Mutating a nanobody against a Thermofilum adornatum DUF4258 protein

The target is a DUF4258 domain-containing protein from Thermofilum adornatum.

Target sequence: MIKKKLVFTKHAREAIVKRELDAESILNAILAPDELFWDRRSGCMVAIKKDDLALIVVYEVTNEKFRVVTAFKSSKLVKLIRSKLSKGFWVKIQ

Starting nanobody, numbered sequentially along the chain: DVQLVESGGGLVQPGGSLRLSCAASESISIFIPMAWYRQGPGEQRELVAVIISETTTYYADSVKGRFTISRDNAKNMVYLLMSNLRPEDTAVYYCNRGNRDPWGQGTQVTVSS

Predicted complex (target, then binder):
């Protein structure tokens, strides 16, 4: 099994600090998402882990790494998903 | 670093079929979305189909039921089987790693009587 490395863009590192997120939770969302989408505009994957607040992780996949572009929490997950789907921005994968 | 080369385009009559091929220079993880796009004259490039892993696919409404995306990881190939072709399917077709630079030259599909 080849394990991909978890890396962060500059924007993602800033977002993690500002929003008080941790890398372990982000990796868990990527590896075991409750829902998974593909964003048609950016080509990024969007992983969602449901908890008291949903954790949304936007990331790129290469042969060698998961590259986190941004991450945030949302209390209004259903509205967020509905909006992105109705606009045709996200494609449901899982 | 992975290069993608599209082929299999051509001139075909309405109602005809064509299979496009996308050759990758090396293997690509099944977790990386592979997609076909197309761009008609004076139009923006649009998503046609996506495949993630061997079983998860998505199709634009305009091609659903007529086009089939597949991949053969042993051969480093992605395919687009196009059936019941219509004049509005005329475009340059591109294979891509989910909307990422760089883009190849594409392969021209022309549907005309």
């Amino acid at each position: 099994m080849i394990k991909k490395k978890l890396v962060f863009t500059k924007h993602a590192r800033e977002a993690i600090v500002k929003r008080e997120l941790d890398a372990e939770s982000i990796l868990n969302a990527i590896l075991a998402p409750d829902e998974l989408f593909w964003d048609r505009r950016s080509g990024c994957m969007v992983a969602i882990k449901k908890d008291d607040l949903a954790l949304i992780v936007v990331y790129e996949v290469t042969n060698e790494k998961f590259r986190v572009v941004t991450a945030f929490k949302s209390s209004k997950l259903v509205k967020l998903i509905r909006s992105k789907l109705s606009k045709g921005f996200w494609v449901k994968i899982q | 670093d992975v290069q993608l080369v599209e082929s299999g385009g051509g001139l075909v009559q309405p109602g005809g079929s064509l299979r496009l091929s996308c050759a990758a220079s090396e293997s690509i993880s099944i977790f990386i979305p592979m997609a076909w796009y197309r761009q008609g004259p004076g139009e923006q490039r649009e998503l046609v189909a996506v495949i993630i892993s061997e079983t998860t696919t998505y199709y634009a409404d305009s091609v659903k039921g007529r086009f089939t995306i597949s991949r053969d990881n042993a051969k480093n190939m992605v395919y687009l089987l196009m059936s019941n072709l219509r004049p509005e399917d005329t475009a340059v077709y591109y294979c891509n790693r989910g909307n990422r630079d760089p883009w190849g030259q594409g392969t021209q599909v022309t549907v005309s009587s």

Every structure and effect described here comes from a computer prediction, and none is measured.

1. The starting nanobody receives glycine in place of Thr56, leucine in place of Gly98 and lysine in place of Arg100. Thr56, in CDR2, rests on the target's Ile93. In CDR3, Gly98 grazes the target's Trp38, Ser42 and Gly43, while Arg100 hydrogen-bonds to the backbone of the last two and forms a salt bridge with Glu60. Should these mutations go forward into affinity maturation? Result: No; they are predicted to undermine binding. The variant cannot be placed reliably on the target, and no single mutation can be blamed.

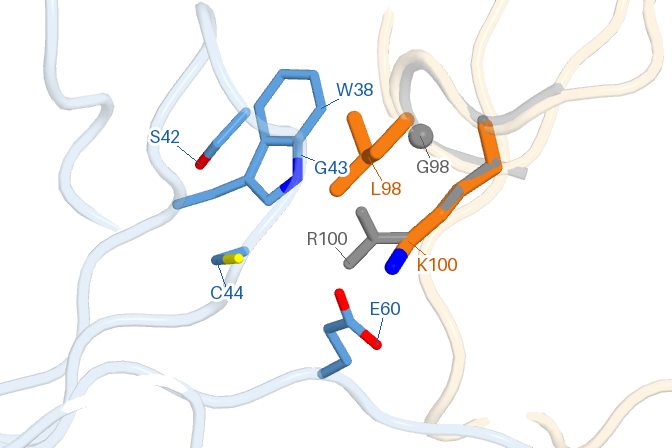
Lysine in place of Arg100 and leucine in place of Gly98, overlaid on the earlier pose, with old side chains gray, new ones orange and target residues, including Trp38, Ser42 and Glu60, blue. The close-ups each come from a single predicted structure, whose polar contacts are dashed; the text goes by what most predictions agree on, which may be fewer bonds.

2. Phe31, in CDR1, only brushes the target's Val61. Is binding gained or reduced with arginine in place of Phe31? Result: Reduced, according to the prediction. The model finds no dependable binding position. A charged side chain may sit poorly beside a nonpolar valine, though so faint an original contact explains little.

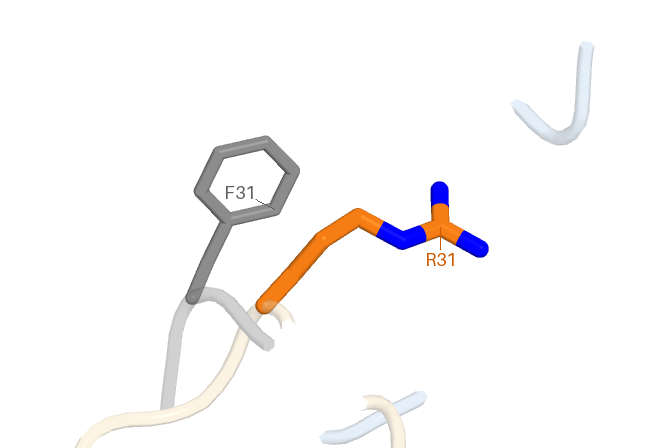
Arginine in place of Phe31, overlaid on the earlier pose, with no target residue near enough to draw.

3. Val50, in CDR2, lies against Trp38 on a target strand. Would phenylalanine in place of Val50 disrupt binding? Result: Yes, predicted binding is disrupted, and the starting design remains the running best. The variant's placement is uncertain. Both side chains are hydrophobic, so size is the likelier problem: a ring may not fit where valine meets the tryptophan.

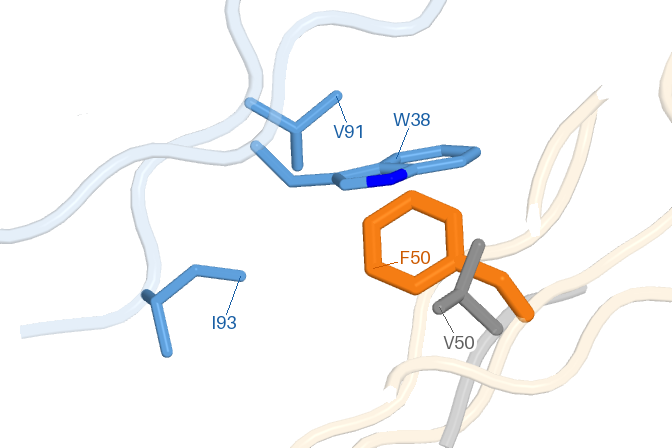
Phenylalanine in place of Val50, with the target's Trp38, Val91 and Ile93.

4. This trial puts aspartate in place of Ser29 and leucine in place of Phe31 in CDR1, and tryptophan in place of Tyr58 in CDR2. Ser29 makes a backbone hydrogen bond with the target's Asn63, Phe31 skims its Val61, and Tyr58 leans on its Val91. Does this set belong in the next round? Result: Yes; it is predicted to boost binding and becomes the running best. Asp29 keeps the hydrogen bond, presses against Asn63 and adds a salt bridge with the target's Lys4. Leu31 reaches the target's Phe66, and Trp58 still covers Val91. The nanobody's Arg100 trades its Glu60 contacts for a hydrogen bond to the Val61 backbone. The new charge pair and hydrophobic contact may both help, but this trial cannot divide the credit.

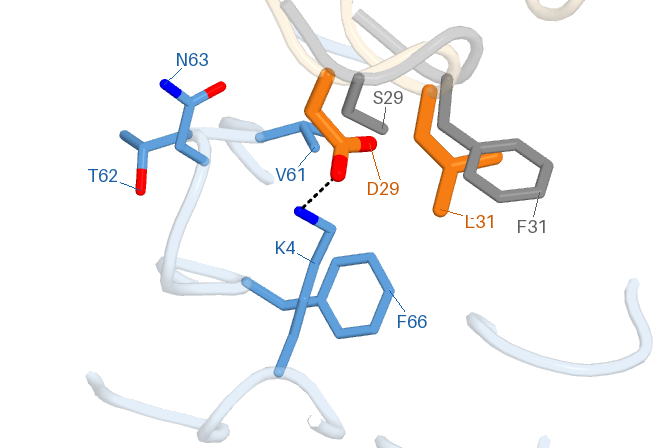
Aspartate in place of Ser29 and leucine in place of Phe31, with the target's Lys4, Asn63 and Phe66.

5. Ser27, in CDR1, also makes a backbone hydrogen bond with the target's Asn63. Does binding rise or fall with arginine in place of Ser27? Result: Predicted binding rises, and Arg27 joins the running best. The hydrogen bond persists, and the new side chain finds no partner of its own. Elsewhere, the nanobody's Arg100 leaves the target's Val61 and recovers its packing and salt bridge with Glu60. The benefit may therefore be indirect.

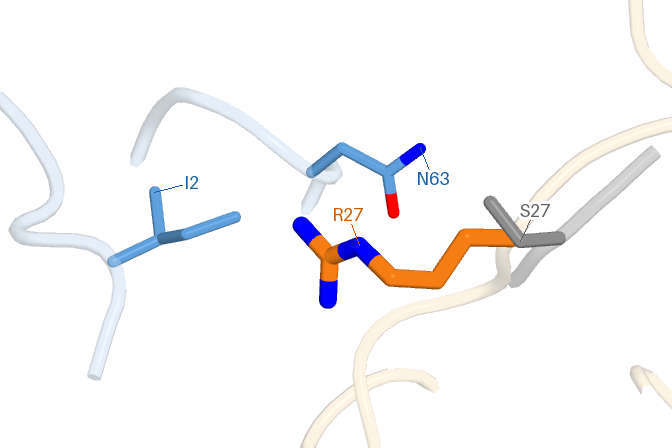
Arginine in place of Ser27, with the target's Ile2 and Asn63.

6. The nanobody's Asp29 nestles against the target's Lys4 and Asn63, with a salt bridge to the first and a backbone hydrogen bond to the second. Would threonine in place of Asp29 harm binding? Result: Yes, predicted binding suffers greatly. Thr29 retains only the hydrogen bond. The nanobody's Leu31 also parts from Phe66, and its Asn99 loses a hydrogen bond to the target's Arg40. Neutral threonine cannot balance the lysine's positive charge, and that pairing probably steadies the surrounding loop.

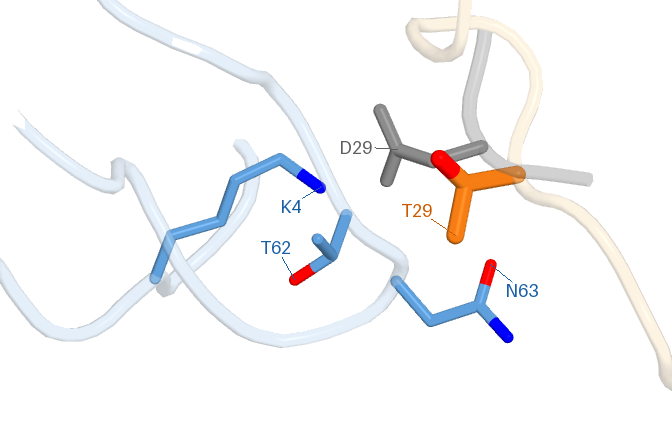
Threonine in place of Asp29, with the target's Lys4, Thr62 and Asn63.

7. Here the nanobody takes serine in place of Asp29, phenylalanine in place of Leu31 and lysine in place of Arg100. The outgoing residues engage, respectively, the target's Lys4 and Asn63, its Phe66, and its Glu60. Should this combination be carried forward? Result: No; it is expected to weaken binding severely. Ser29 keeps just the backbone bond to Asn63, Phe31 only grazes Lys4 and Val61, and Lys100 holds the Glu60 salt bridge without the packing. Asn99 again lets go of the target's Arg40. Losing the Lys4 pairing is a plausible cause, given trial 6, though the other mutations may contribute.

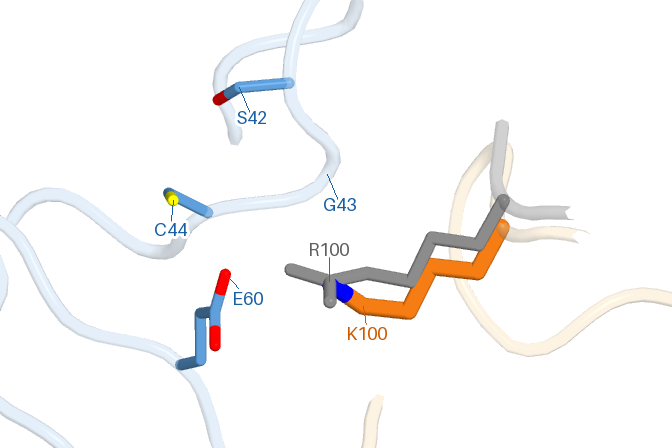
Lysine in place of Arg100, with the target's Ser42, Gly43 and Glu60.

8. In the running best, Arg100 lies along the target's Glu60 and forms a salt bridge with it. Is binding gained or reduced with tyrosine in place of Arg100? Result: Reduced, in the model. Tyr100 still touches Glu60, but an uncharged ring cannot form the salt bridge. This suggests that charge contributes here beyond simple contact.

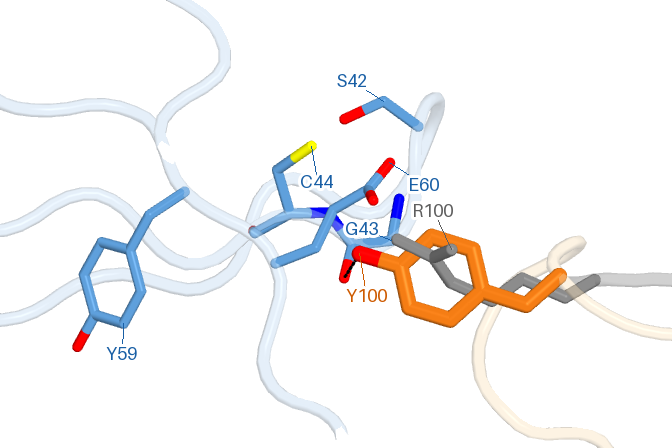
Tyrosine in place of Arg100, with the target's Gly43, Tyr59 and Glu60.

9. Pro33, in CDR1, sits against Trp38 and Met45, both on target strands. Would histidine in place of Pro33 disrupt binding? Result: Yes, the predicted damage is large. No trustworthy pose emerges. Proline is compact and nonpolar and restrains the backbone, so the larger, more polar histidine may spoil both the fit and the loop's shape.

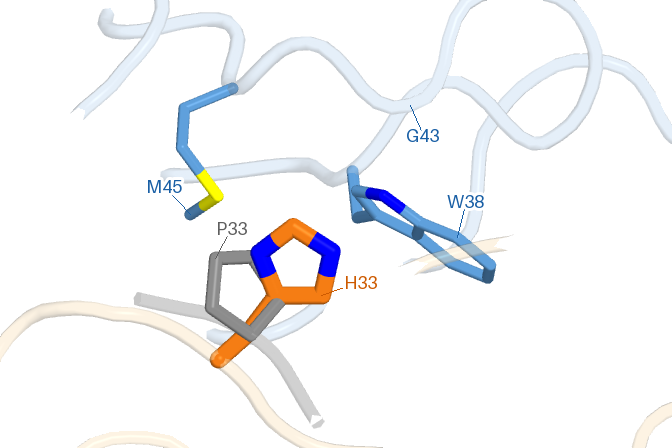
Histidine in place of Pro33, with the target's Trp38, Gly43 and Met45.

10. Ile32, in CDR1, spans the target's Val61, Thr62 and Asn63, where a strand runs into a loop. Is valine in place of Ile32 worth taking into the next round? Result: No; it lowers predicted binding. Val32 still meets Val61 and Thr62 but no longer reaches Asn63. Isoleucine's extra carbon apparently helps cover the whole stretch.

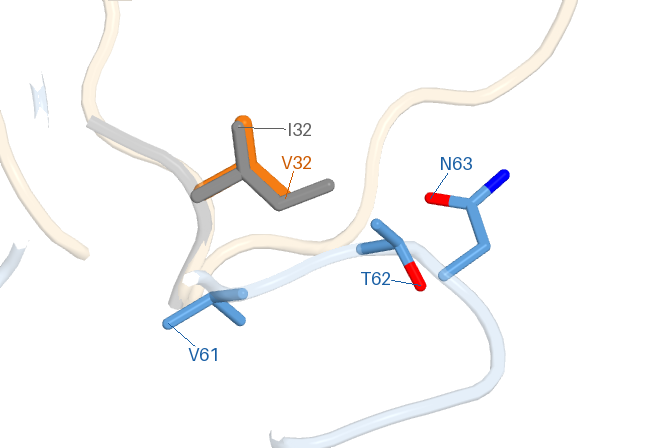
Valine in place of Ile32, with the target's Val61, Thr62 and Asn63.

11. This trial puts threonine in place of Ile28, proline in place of Asp29 and histidine in place of Asn99. Ile28 lightly touches the target's Asn63, Asp29 holds its Lys4 and Asn63, and Asn99, in CDR3, hydrogen-bonds to the backbone of its Arg40 and Arg41. Is binding strengthened or weakened? Result: Greatly weakened, by prediction. The nanobody shifts, leaving Thr28 without a lasting contact, Pro29 just brushing Thr62 and His99 bonded to Arg40 backbone to backbone. Leu31 moves from Phe66 to Thr62, and both Arg27 and Ile32 lose Asn63. Proline has neither a negative charge nor a backbone NH, which could explain why CDR1 slips, although its effect is not isolated.

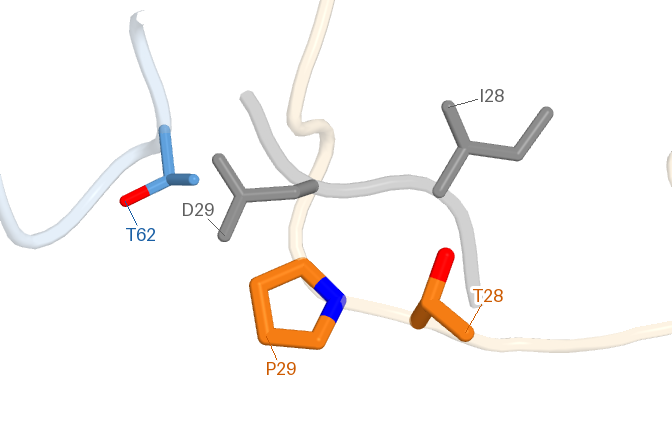
Proline in place of Asp29 and threonine in place of Ile28, with the old nanobody overlaid on the new pose beside the target's Thr62.

12. CDR3 receives isoleucine in place of Gly98, aspartate in place of Asn99 and lysine in place of Arg100. Gly98 skims the target's Trp38 and Gly43, Asn99 bonds to the backbone of its Arg40 and Arg41, and Arg100 pairs with its Glu60. Would these mutations impair binding? Result: Yes, computed binding drops sharply. Ile98 settles against Gly43 and Asp99 forms a salt bridge with Arg40, but Lys100 has no stable partner and the nanobody's Ile32 loses Asn63. The new contacts apparently fail to repay those lost, and the individual effects remain unknown.

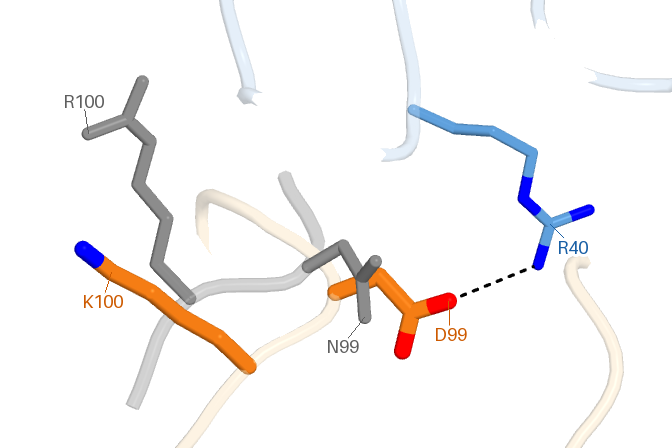
Lysine in place of Arg100 and aspartate in place of Asn99, with the old nanobody overlaid on the new pose beside the target's Arg40.

13. The nanobody's Arg27 meets the target through a backbone hydrogen bond with Asn63. Should isoleucine in place of Arg27 go into affinity maturation? Result: No; it is predicted to undermine binding. Ile27 keeps that bond, but in CDR3 Asn99 loses the target's Arg40 and Arg100 loses its salt bridge with Glu60. Serine, arginine and isoleucine all make the same local bond, so arginine's advantage again seems indirect.

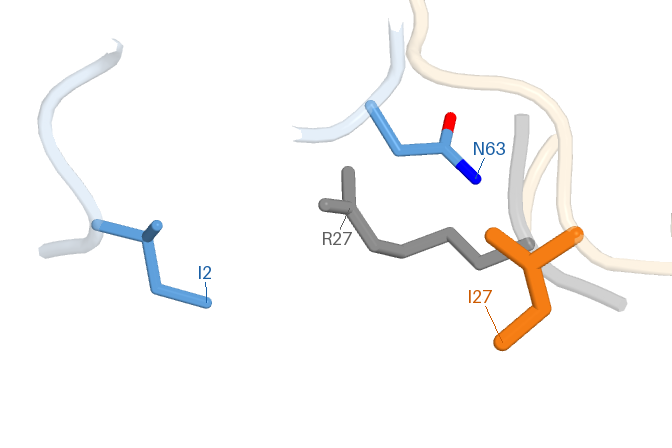
Isoleucine in place of Arg27, with the target's Ile2 and Asn63.

14. Asp29 in the running best still engages the target's Lys4 and Asn63. Is binding gained or reduced with serine in place of Asp29 as the only mutation? Result: Much reduced, the model predicts. Like threonine, serine keeps only the backbone bond to Asn63, while Leu31 loses Phe66 and Asn99 loses Arg40. This mutation alone could account for the large drop in trial 7, and it points to Asp29 as an important part of the gain in trial 4.

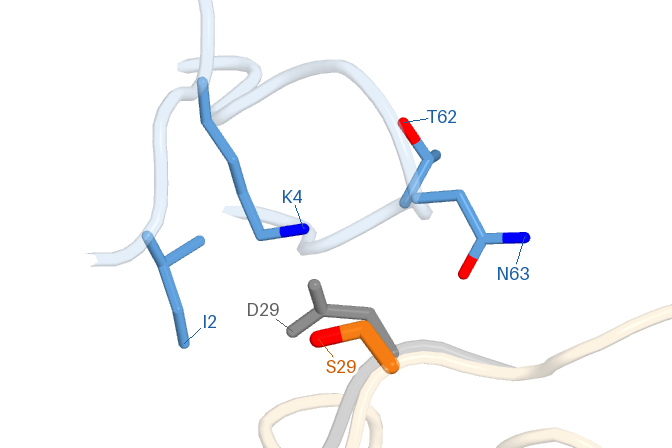
Serine in place of Asp29, with the target's Lys4, Thr62 and Asn63.

15. Thr56, in CDR2, rests on Ile93 near the end of the target chain. Would glycine in place of Thr56, on its own, disrupt binding? Result: No, it enhances predicted binding and enters the running best. Gly56 only brushes Ile93 and Gln94, but the neighboring Thr57 gains a backbone-to-backbone hydrogen bond with Gln94. Asn99 gives up its bonds to the target's Arg40 and Arg41, and Arg100 its packing against Glu60. Glycine's small size and flexibility may let the two backbones meet. The loss in trial 1 thus more likely stems from the CDR3 mutations, though the parent design differs.

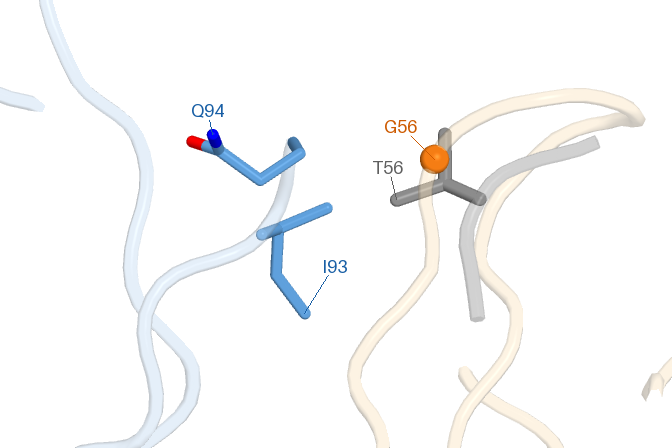
Glycine in place of Thr56, with the target's Ile93 and Gln94.

16. Ile52, in CDR2, touches the target's Met45 and Ile93. Should valine in place of Ile52 be carried forward? Result: Yes; it is predicted to boost binding and gives a new running best. Val52 keeps both partners. The smaller side chain may fit more comfortably, but the contacts do not explain the gain.

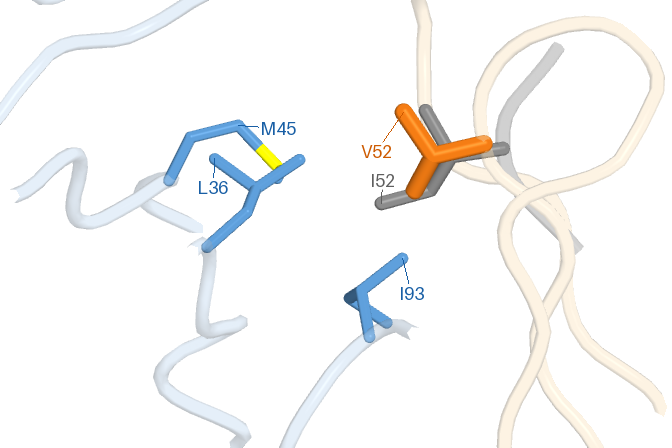
Valine in place of Ile52, with the target's Leu36, Met45 and Ile93.

The overall best comes from trial 16 and carries Arg27, Asp29, Leu31, Val52, Gly56 and Trp58. It is predicted to bind far better than the starting nanobody, with a confidently modelled interface.

Final sequence: DVQLVESGGGLVQPGGSLRLSCAASERIDILIPMAWYRQGPGEQRELVAVIVSETGTWYADSVKGRFTISRDNAKNMVYLLMSNLRPEDTAVYYCNRGNRDPWGQGTQVTVSS

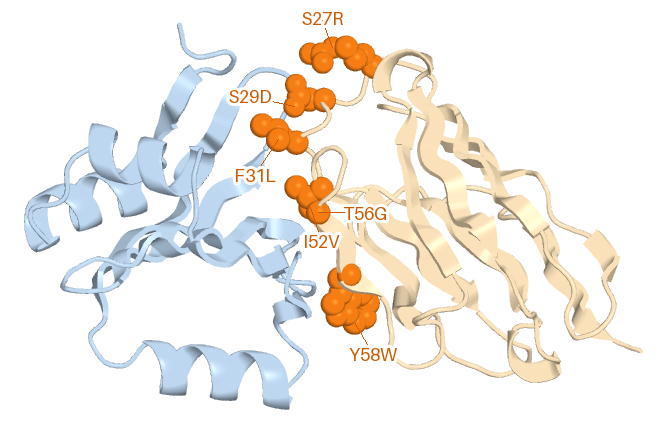
The whole final complex, with the target pale blue, the nanobody pale orange and the side chains that differ from the start as orange spheres.

Against this target, the predictions favor a CDR1 that grips Lys4 and the stretch from Val61 to Asn63. The clearest preference is for aspartate at nanobody position 29, paired with the target's Lys4. Isoleucine at 32 has the reach to cover that stretch, and arginine does best of the residues tried at 27. Leu31 lies against the target's Lys4 and Phe66, though its benefit is never tested alone.

The target's hydrophobic Trp38, Met45 and Ile93 appear to suit compact nonpolar partners: Pro33, Val50 and Val52, with the framework's Leu47 also meeting Trp38. Glycine at 56 is favored, probably because it lets Thr57 bond to the target's Gln94. Trp58 covers the target's Val91 and Lys92, with no separate evidence that it beats tyrosine.

The predictions argue against a neutral residue at 29, arginine at 31, a shorter side chain at 32 and bulkier rings at 33 or 50. CDR3 makes no steady contact in the final model, yet every trial that mutates it lowers predicted binding, so Gly98, Asn99 and Arg100 are the safer choices there.